Target, a DUF4431 domain-containing protein from Alphaproteobacteria: MQLTVLLVSMALLATQPPAASAAEAEPKTCLDLRKAGGQATLSGVLTVQLFAGPPNYESIAGGDAEERAFILELPRRLCATDGEFISPTTSFDRVQVSASDEAVLGVLRAAVGSTVTVRGEAFGAHTGHHHAPLVLMATQATAASEVR

Starting design, an 80-residue minibinder: QEYLKGTIFINGKVKYVPWGIADDKEAFIKVLERLLKKVLKEPEDEDITIKIKKGDEIYVFKAKKSELDLEELKKEVKEI

Here is the predicted structure of the unmutated complex.
Amino acid sequence: MQLTVLLVSMALLATQPPAASAAEAEPKTCLDLRKAGGQATLSGVLTVQLFAGPPNYESIAGGDAEERAFILELPRRLCATDGEFISPTTSFDRVQVSASDEAVLGVLRAAVGSTVTVRGEAFGAHTGHHHAPLVLMATQATAASEVR
Amino acid sequence: QEYLKGTIFINGKVKYVPWGIADDKEAFIKVLERLLKKVLKEPEDEDITIKIKKGDEIYVFKAKKSELDLEELKKEVKEI
């Protein structure tokens, strides 16, 4: 009793996508801060920069206070929306990072000049204390390892 | 990349500081208009000053709240 199983492996040529999609640019995905409770995770080179603070946020030489802020410099431009303070068509390469947890602040201070990853609530700048298009209130920070 | 820094003063005190990108004035104008509409909802007539910094240049717009023409302001900001 001989069972002949004819397995005709017809390669379904209709399943091969055309390889000619090489002209497609990598799609941009804008960060939608109205989703996931406004949480964002961002990586870049952390800096500390000096800005004009109160009362006018215009000029330290003109009598405004000094105000230091952490600025995360992104490797590529990001777009985002919060539905209020930042337009999804705005493309930016800098984020202000703040934190209230001293452990997080300790990580940030130690990591200045290095790549860090930060996570927290993000929103578009709208007050004088905001010195970049996007602000992230970090609850987590991780510095990249360095071989030294 | 060149930023726009807007500062909205109400009676000489800073209220809002919206940011934008010089290459996308339309996006900046949308945020600026949204914030000014919040100010215009308040019943008190107040002095409004808007300063827009683009690089080393500062553009200044002043109006009473009751006399602020948002459409004219938007046209002027497009020309910055």
């Amino acid at each position: 009793m001989q069972l002949t199983v004819l397995l005709v492996s017809m390669a379904l040529l209709a399943t091969q996508p055309p390889a000619a999609s090489a002209a497609e640019a990598e799609p941009k995905t804008c960060l939608d801060l109205r989703k996931a409770g406004g949480q964002a995770t961002l990586s870049g080179v952390l800096t500390v920069q000096l800005f004009a603070g109160p009362p006018n946020y215009e000029s330290i030489a003109g009598g405004d206070a000094e105000e230091r802020a952490f600025i995360l410099e992104l490797p590529r431009r990001l777009c985002a929306t919060d539905g209020e303070f930042i337009s999804p068509t705005t493309s930016f390469d800098r984020v202000q990072v703040s934190a209230s947890d001293e452990a997080v602040l300790g990580v940030l201070r130690a990591a200045v000049g290095s790549t860090v990853t930060v996570r927290g609530e993000a929103f578009g700048a709208h007050t004088g204390h905001h010195h970049a298009p996007l602000v992230l209130m970090a609850t987590q920070a991780t510095a990249a390892s360095e071989v030294r | 990349q060149e930023y726009l820094k807007g500062t909205i003063f109400i009676n000489g005190k800073v209220k809002y500081v919206p940011w934008g990108i010089a290459d996308d004035k339309e996006a900046f104008i949308k945020v600026l208009e949204r914030l000014l509409k919040k100010v215009l909802k308040e019943p008190e007539d107040e002095d409004i000053t808007i300063k827009i910094k683009k690089g080393d240049e500062i553009y200044v717009f002043k109006a009473k709240k009751s006399e602020l023409d948002l459409e004219e302001l938007k046209k002027e900001v497009k020309e910055i």

The site on the target is made almost entirely of loops. One stretch runs from Pro55 to Glu58, another from Gly83 to Asp93, and a histidine-rich segment from Ala125 to Pro133, with Arg77 and the strand residue Arg94 completing the surface. The binder meets it mainly with its first two strands and first helix. All structures and outcomes here are predictions from a structural model, unverified by experiment.

Each design is compared with the working design, the best so far. Substitutions are always in the binder, and the target's residues are identified as such.

## Design 1: positions 3, 14 and 34

The substitutions are Tyr3→Val, Val14→Leu and Arg34→Asn. Tyr3 hydrogen-bonds to target Asp93 and lies against target Arg94 and Pro133. Val14 touches target Asn56 and Tyr57, while Arg34 rests on target Glu84 and hydrogen-bonds to its backbone.

If these changes are made, the binder is predicted to bind far worse, and the starting sequence remains the working design. The model cannot place the variant reliably, so its contacts are unknown. Valine lacks tyrosine's ring and hydroxyl, and asparagine lacks arginine's reach and charge; either loss could matter.

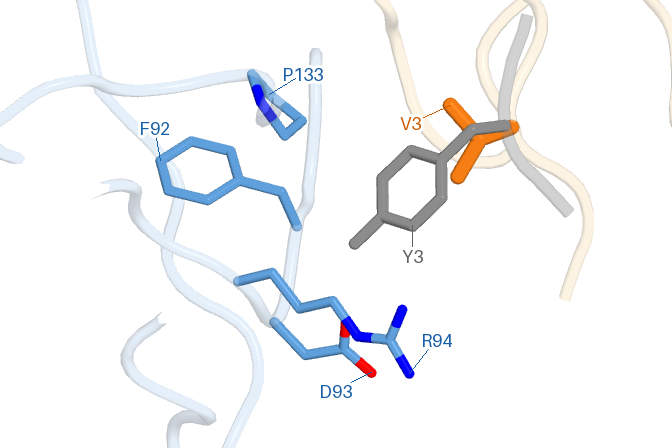
Tyr3→Val overlaid on the earlier pose near target Asp93, Arg94 and Pro133, with the old side chain gray, the new one orange and target residues blue. Dashes in these pictures mark polar contacts in a single prediction; the text counts only contacts that most of the models share.

## Design 2: positions 12, 15, 17 and 31

This design combines Gly12→Asn, Lys15→Gln, Val17→Asp and Val31→Gly. Gly12 and Lys15 only graze target Asn56 and His126, respectively. Val17 makes a backbone-to-backbone hydrogen bond with target His126 and nestles against target Thr127 and Gly128. Val31 contacts target Phe85 and Ile86.

So altered, the binder is expected to bind much less readily, and no dependable pose emerges. Aspartate is a poor strand former and may disturb the backbone pairing, while glycine removes a hydrophobic contact and tends to destabilize helices.

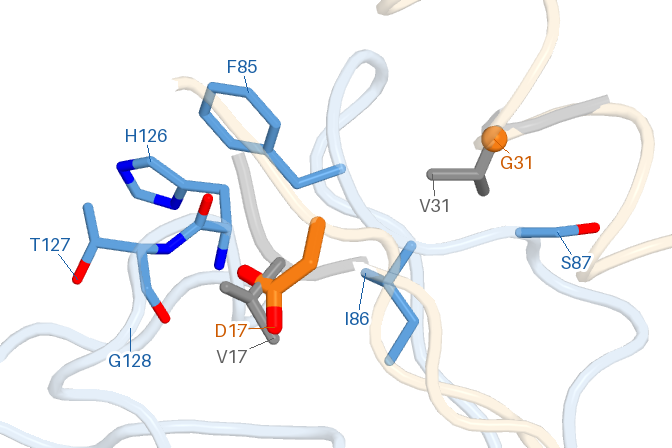
Val17→Asp and Val31→Gly overlaid on the earlier pose, with target His126 to Gly128, Phe85 and Ile86.

## Design 3: positions 5, 17 and 51

Here the changes are Lys5→Val, Val17→Thr and Lys51→Arg. Lys5 donates a hydrogen bond to the backbone of target Tyr57, Val17 pairs with target His126, and Lys51 forms a salt bridge with target Glu58.

Set against the working design, the variant is a far weaker predicted binder, with an uncertain position on the target. Threonine keeps valine's shape and arginine keeps lysine's charge, but a valine side chain cannot donate a hydrogen bond. Position 5 is thus a suspect, though the milder changes are not cleared.

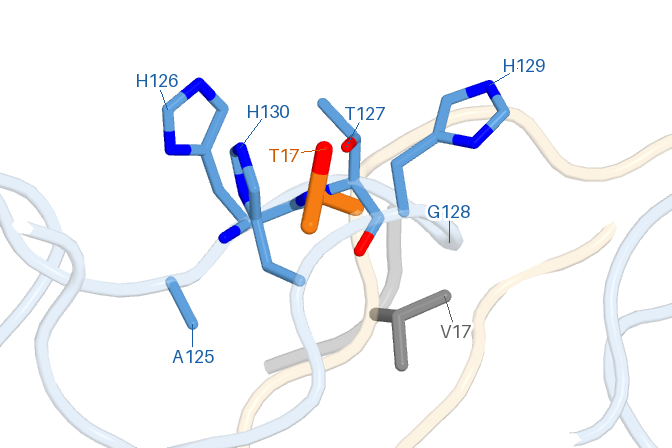
Val17→Thr overlaid on the earlier pose beside target His126, Thr127 and Gly128.

## Design 4: positions 5, 16, 21 and 34

Four aromatic residues enter through Lys5→Trp, Tyr16→Trp, Ile21→Phe and Arg34→Tyr. Lys5 and Arg34 bond to the target backbone at Tyr57 and Glu84. Tyr16 brushes target His126, and Ile21 sits on target Thr90 and Ser91.

Following these substitutions, predicted binding is sharply reduced and the complex is poorly defined. Rigid rings may be unable to reach backbone oxygens as the flexible lysine and arginine do, and their bulk may crowd the interface.

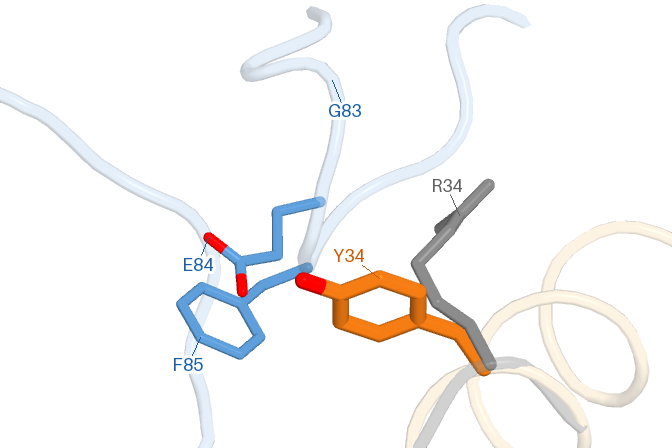
Arg34→Tyr overlaid on the earlier pose next to target Gly83, Glu84 and Phe85.

## Design 5: positions 5, 19 and 38

The next combination is Lys5→Leu, Trp19→Ser and Lys38→Ile. Trp19 fits among target Ala125, His131, Ala132 and Pro133 and hydrogen-bonds to the backbone of target His130. Lys5 bonds to target Tyr57, and Lys38 pairs with the charge of target Glu84.

Compared with the working design, this set is predicted to reduce affinity greatly, leaving no trustworthy pose. Serine would cover little of the surface the large ring occupies, and neither leucine nor isoleucine can make lysine's polar contacts.

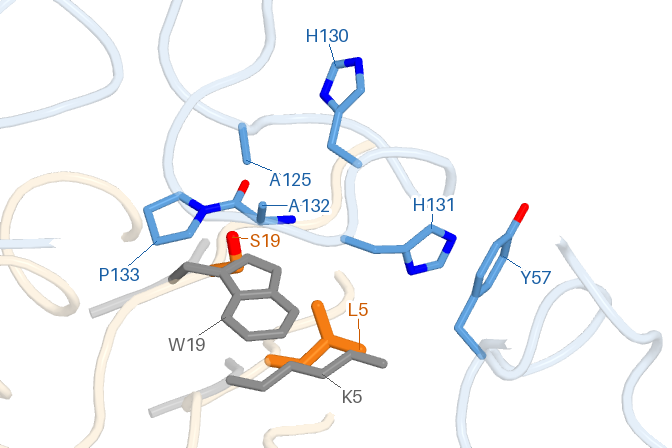
Trp19→Ser and Lys5→Leu, with target Tyr57, Ala125 and His130 to Pro133.

## Design 6: positions 9, 17 and 38

This variant carries Phe9→His, Val17→Asp and Lys38→Ser. Phe9 lies against target Asn56 and Glu58, Val17 against target Thr127 and Gly128, and Lys38 beside target Glu84.

The modelled grip on the target loosens markedly, and the binder finds no well-supported placement. Aspartate again puts a charge at a closely packed strand position, and serine cannot form the salt bridge. Histidine's contribution cannot be separated from these.

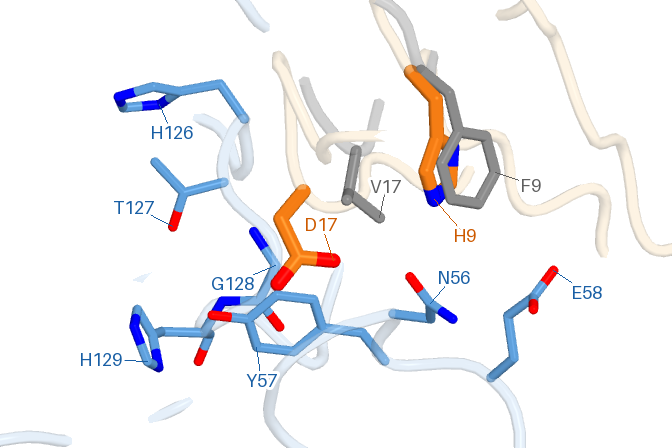
Val17→Asp and Phe9→His overlaid on the earlier pose, with target Asn56, Glu58 and His126 to Gly128.

## Design 7: positions 9, 17 and 24

The substitutions are Phe9→Tyr, Val17→Thr and Asp24→Ser. Phe9 touches target Asn56 and Glu58, Val17 adjoins target His126 to Gly128, and Asp24, in a loop, hydrogen-bonds to target Thr89.

If all three are made, the binder is expected to bind far worse; its pose cannot be established. Each change is chemically modest. Threonine at 17 has now appeared in two much poorer designs, hinting that this position prefers a nonpolar side chain, although the shorter serine might also miss target Thr89.

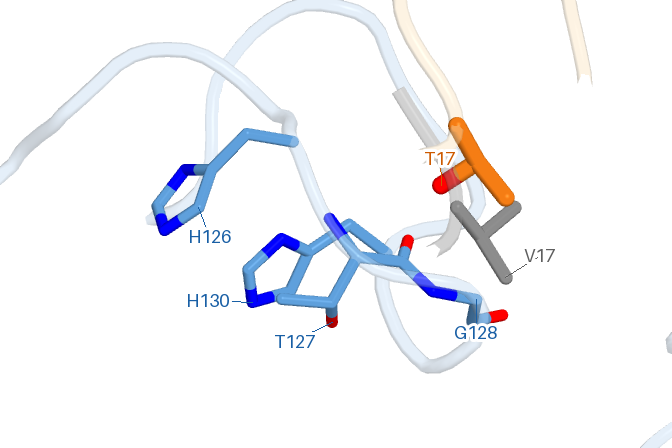
Val17→Thr with target His126, Thr127, Gly128 and His130.

## Design 8: positions 17 and 35

Val17→Asp is now paired with Leu35→Tyr. Val17 holds the strand against target His126, and Leu35, on the first helix, contacts target Phe85.

With this pair, the binder is predicted to engage the target much less readily, in no clear orientation. Aspartate at 17 recurs in poor designs with different partners, which strengthens the case against it. Tyrosine may also be too large or polar for the space beside target Phe85.

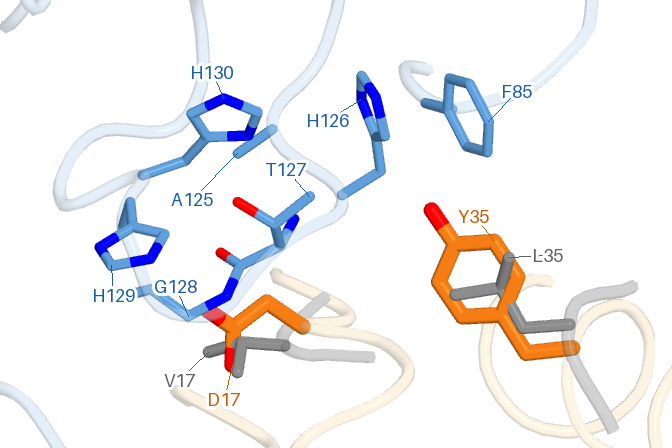
Val17→Asp and Leu35→Tyr, with target Phe85 and His126 to Gly128.

## Design 9: positions 27 and 38

Both Ala27→Val and Lys38→Arg lie in the first helix. Ala27 makes only glancing contact with target Ser87, Thr89 and Thr90, and Lys38 forms the salt bridge to target Glu84.

Set against the working design, the variant is a much weaker binder in the model, which gives it no reliable pose. The known contacts do not readily explain this, since arginine retains the charge. There may be little room at position 27, and valine also suits a helix less well than alanine.

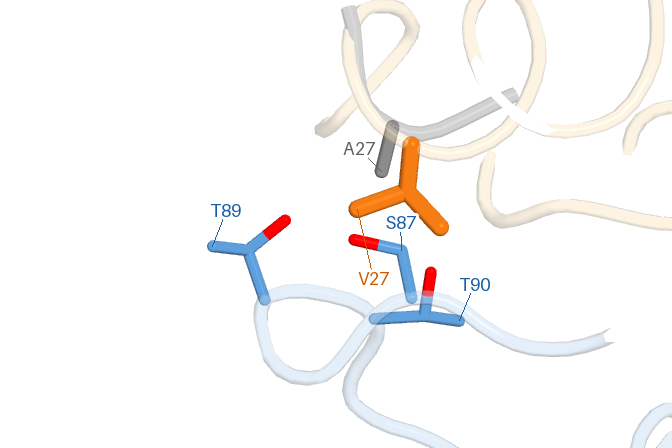
Ala27→Val overlaid on the earlier pose near target Ser87, Thr89 and Thr90.

## Design 10: positions 3, 15, 27 and 38

This design introduces Tyr3→Gln, Lys15→Ile, Ala27→Asn and Lys38→Glu. Tyr3 contacts target Asp93, Arg94 and Pro133, and Lys38 pairs with target Glu84. Lys15 and Ala27 skim the target at His126 and around Thr89, respectively.

Following these changes, computed binding falls steeply and the arrangement of the complex is unresolved. Glutamate at 38 would turn an attraction to target Glu84 into repulsion. Glutamine can hydrogen-bond, but lacks the flat ring that tyrosine presents to target Arg94 and Pro133.

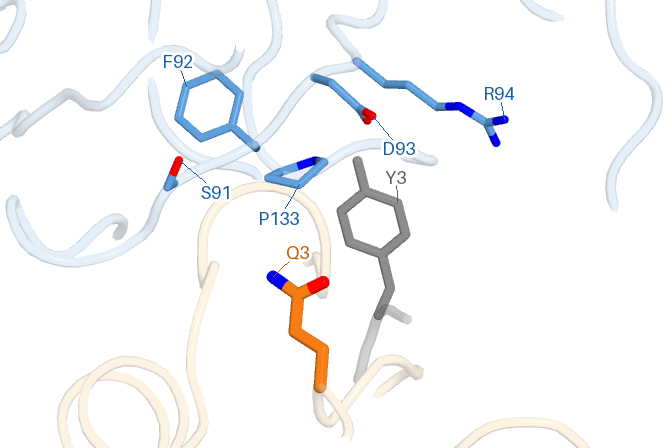
Tyr3→Gln overlaid on the earlier pose beside target Asp93, Arg94 and Pro133.

## Design 11: positions 5 and 9

Lys5→Met and Phe9→Tyr both affect the first strand. Lys5 bonds to the backbone of target Tyr57, and Phe9 rests on the flanking target residues Asn56 and Glu58.

Compared with the working design, the pair is predicted to lower affinity substantially, again without a credible pose. Methionine resembles lysine in length and flexibility but has no amino group. All four replacements of Lys5 belong to much poorer designs, suggesting that this group matters, although tyrosine's added hydroxyl could share responsibility here.

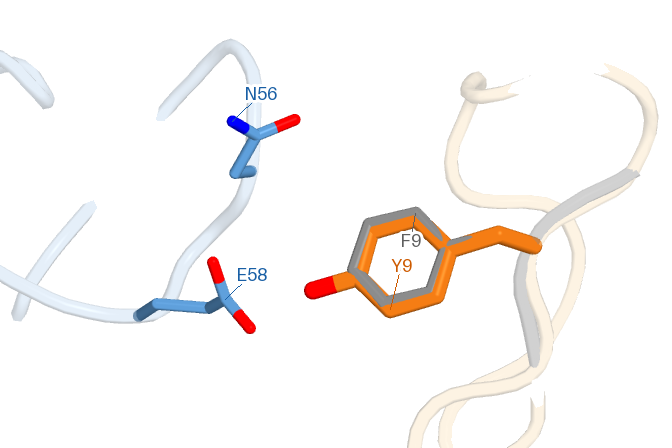
Phe9→Tyr overlaid on the earlier pose with target Asn56 and Glu58.

## Design 12: positions 18 and 19

Pro18→Phe and Trp19→Phe change neighbors in the second strand. Pro18 only brushes target Ala125. Trp19 contacts target Ala125 and His131 to Pro133 and bonds to the backbone of target His130.

The predicted grip tightens greatly, and this becomes the working design. Phe19 keeps the same packing partners without the hydrogen bond, Phe18 still only brushes target Ala125, and binder Gln1 gains a hydrogen bond to target Arg77. The smaller ring at 19 may fit better. Alternatively, replacing proline, which lacks a backbone NH, may give a more regular strand next to binder Val17. The two effects cannot be separated.

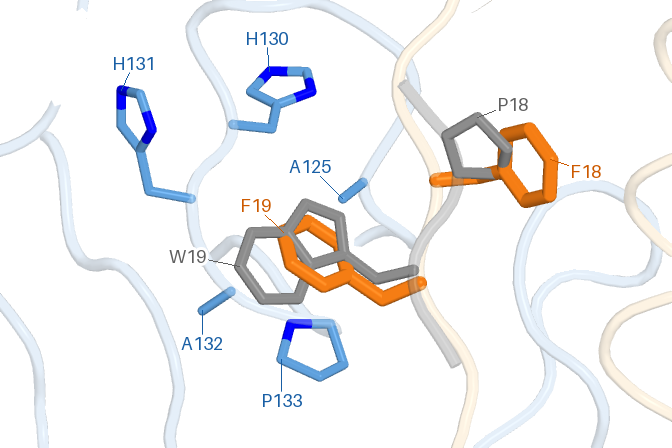
Trp19→Phe and Pro18→Phe, with target Ala125 and His130 to Pro133.

## Design 13: positions 14, 17 and 19

Val14→Lys, Val17→Glu and Phe19→Glu all fall in the second strand. Val14 contacts target Asn56 and Tyr57, while Val17 and Phe19 lie along the target's histidine-rich loop.

If these are made, the binder is predicted to bind far worse, and it can no longer be placed with confidence. The working design is unchanged. Three nonpolar contact residues have become charged, and stripping water from those charges probably costs more than the surface repays.

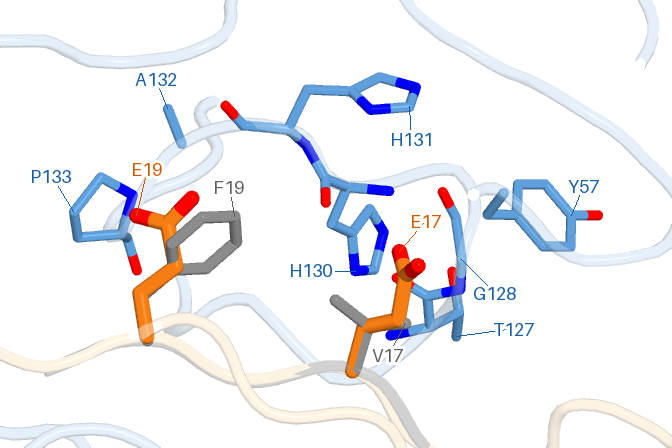
Val17→Glu and Phe19→Glu overlaid on the earlier pose, with target Thr127, Gly128 and His130 to Pro133.

## Design 14: positions 10, 35 and 57

The substitutions are Ile10→Phe, Leu35→Ile and Glu57→Lys. Only Leu35 has a steady contact, with target Phe85.

Carrying these, the binder is expected to bind more readily, and all three pass into the working design. Ile35 stays on target Phe85, and the other two remain without steady contacts. Elsewhere in the binder, Tyr16 now meets target Phe85 and Arg34 meets target Gly83, while Gln1 loses its bond to target Arg77 and Lys38 its packing against target Glu84. Better nonpolar coverage of target Phe85 may explain the gain, but no one substitution can be credited.

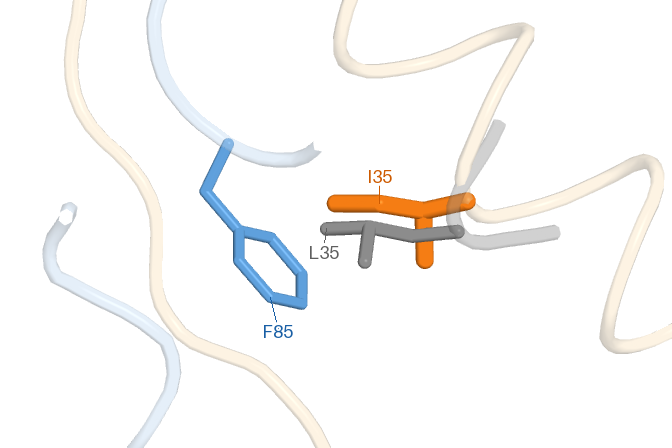
Leu35→Ile beside target Phe85.

## Design 15: positions 19, 21 and 24

This variant has Phe19→Trp, Ile21→Phe and Asp24→Asn. In the working design, Phe19 contacts target Ala125 and His130 to Pro133, Ile21 touches target Thr90, and Asp24 hydrogen-bonds to target Thr89.

Set against that design, it is a far weaker predicted binder and is not kept. Trp19 retains target His131 to Pro133 but loses target Ala125 and His130. Phe21 spreads over target Thr90 to Phe92, Asn24 bonds to the backbone of target Thr89, and binder Gln1 loses its bond to the backbone of target Ser91. Two larger rings may shift the binder from its seat. The result agrees with a preference for phenylalanine at 19 without proving it.

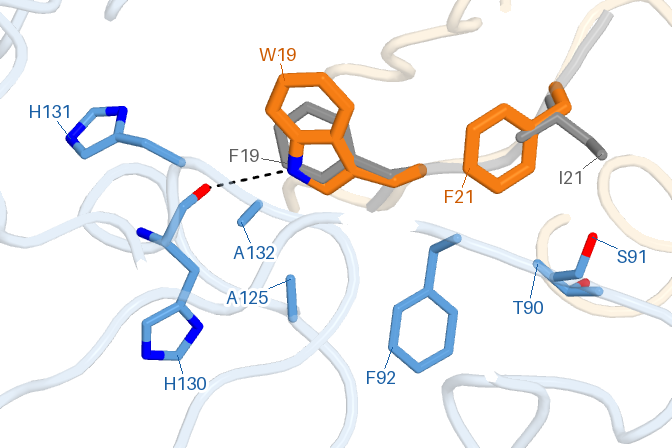
Phe19→Trp and Ile21→Phe, with the earlier binder overlaid on the new pose, near target Thr90 to Phe92, Ala125 and His130 to Ala132.

## Design 16: positions 9, 39, 56 and 60

Here the changes are Phe9→Ile, Val39→Ile, Asp56→Lys and Val60→Thr. Phe9 lies on target Asn56 and Glu58; the others have no persistent contact with the target.

Following these substitutions, predicted binding is enhanced, and all four are kept. None of the new side chains touches the target steadily, so the contacts of Phe9 appear dispensable. Binder Ile58 now rests on target Glu58 and binder Lys38 packs against target Glu84 again, while binder Arg34 leaves target Gly83. The contacts give no clear explanation; internal packing or a more positive charge may contribute.

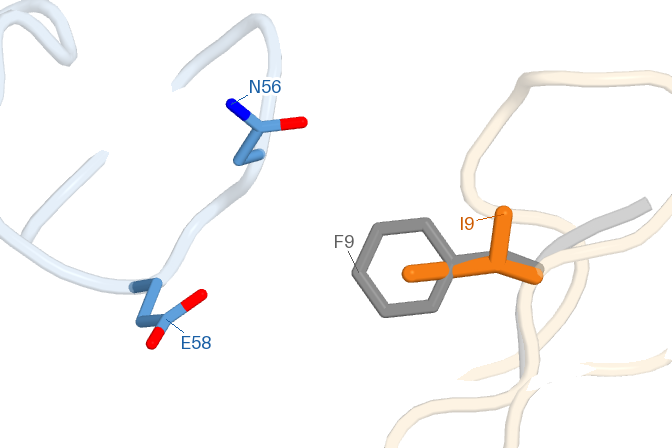
Phe9→Ile with target Asn56 and Glu58.

## The resulting binder

Design 16 is the best overall. It accumulates the substitutions of designs 12, 14 and 16, has a confidently modelled interface, and is predicted to bind far better than the starting design.

Final sequence: QEYLKGTIIFNGKVKYVFFGIADDKEAFIKVLERILKKILKEPEDEDITIKIKKGKKIYTFKAKKSELDLEELKKEVKEI

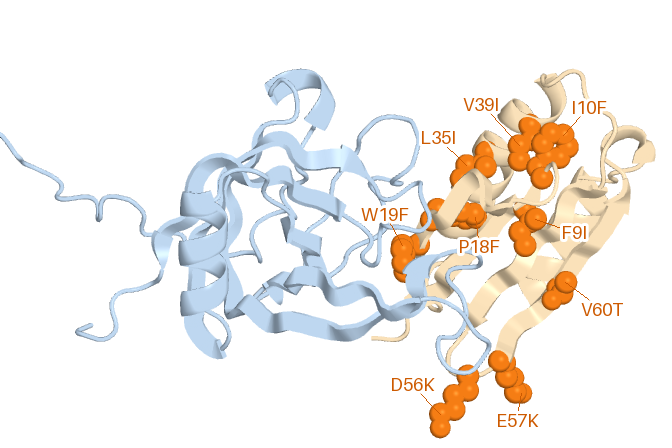
The final complex, with the target pale blue, the binder pale orange and side chains that differ from the start as orange spheres.

## What the target asks of a binder

Because substitutions always come in groups, preferences at single positions are inferences. The predictions favor a second strand with a small nonpolar residue at 17, its backbone paired with target His126, and phenylalanines at 18 and 19, the latter against target Ala125 and His130 to Pro133. They also favor nonpolar cover for target Phe85 from binder Tyr16, Val31 and Ile35, with binder Val14 on target Asn56 and Tyr57 and binder Ile21 on target Thr90.

Around these contacts, the favored designs keep polar groups of suitable reach. Binder Gln1 bonds to the target backbone at Ser91 and Asp93, Tyr3 to target Asp93, Lys5 to the backbone of target Tyr57, and Asp24 to target Thr89. Binder Arg34 and Lys38 engage target Glu84, and Lys51 pairs with target Glu58. Position 9 need not be aromatic.

The predictions argue against polar or charged residues at 17 and 19, losing the ring at 3 or the lysines at 5 and 38, and adding bulk at 21 or 27.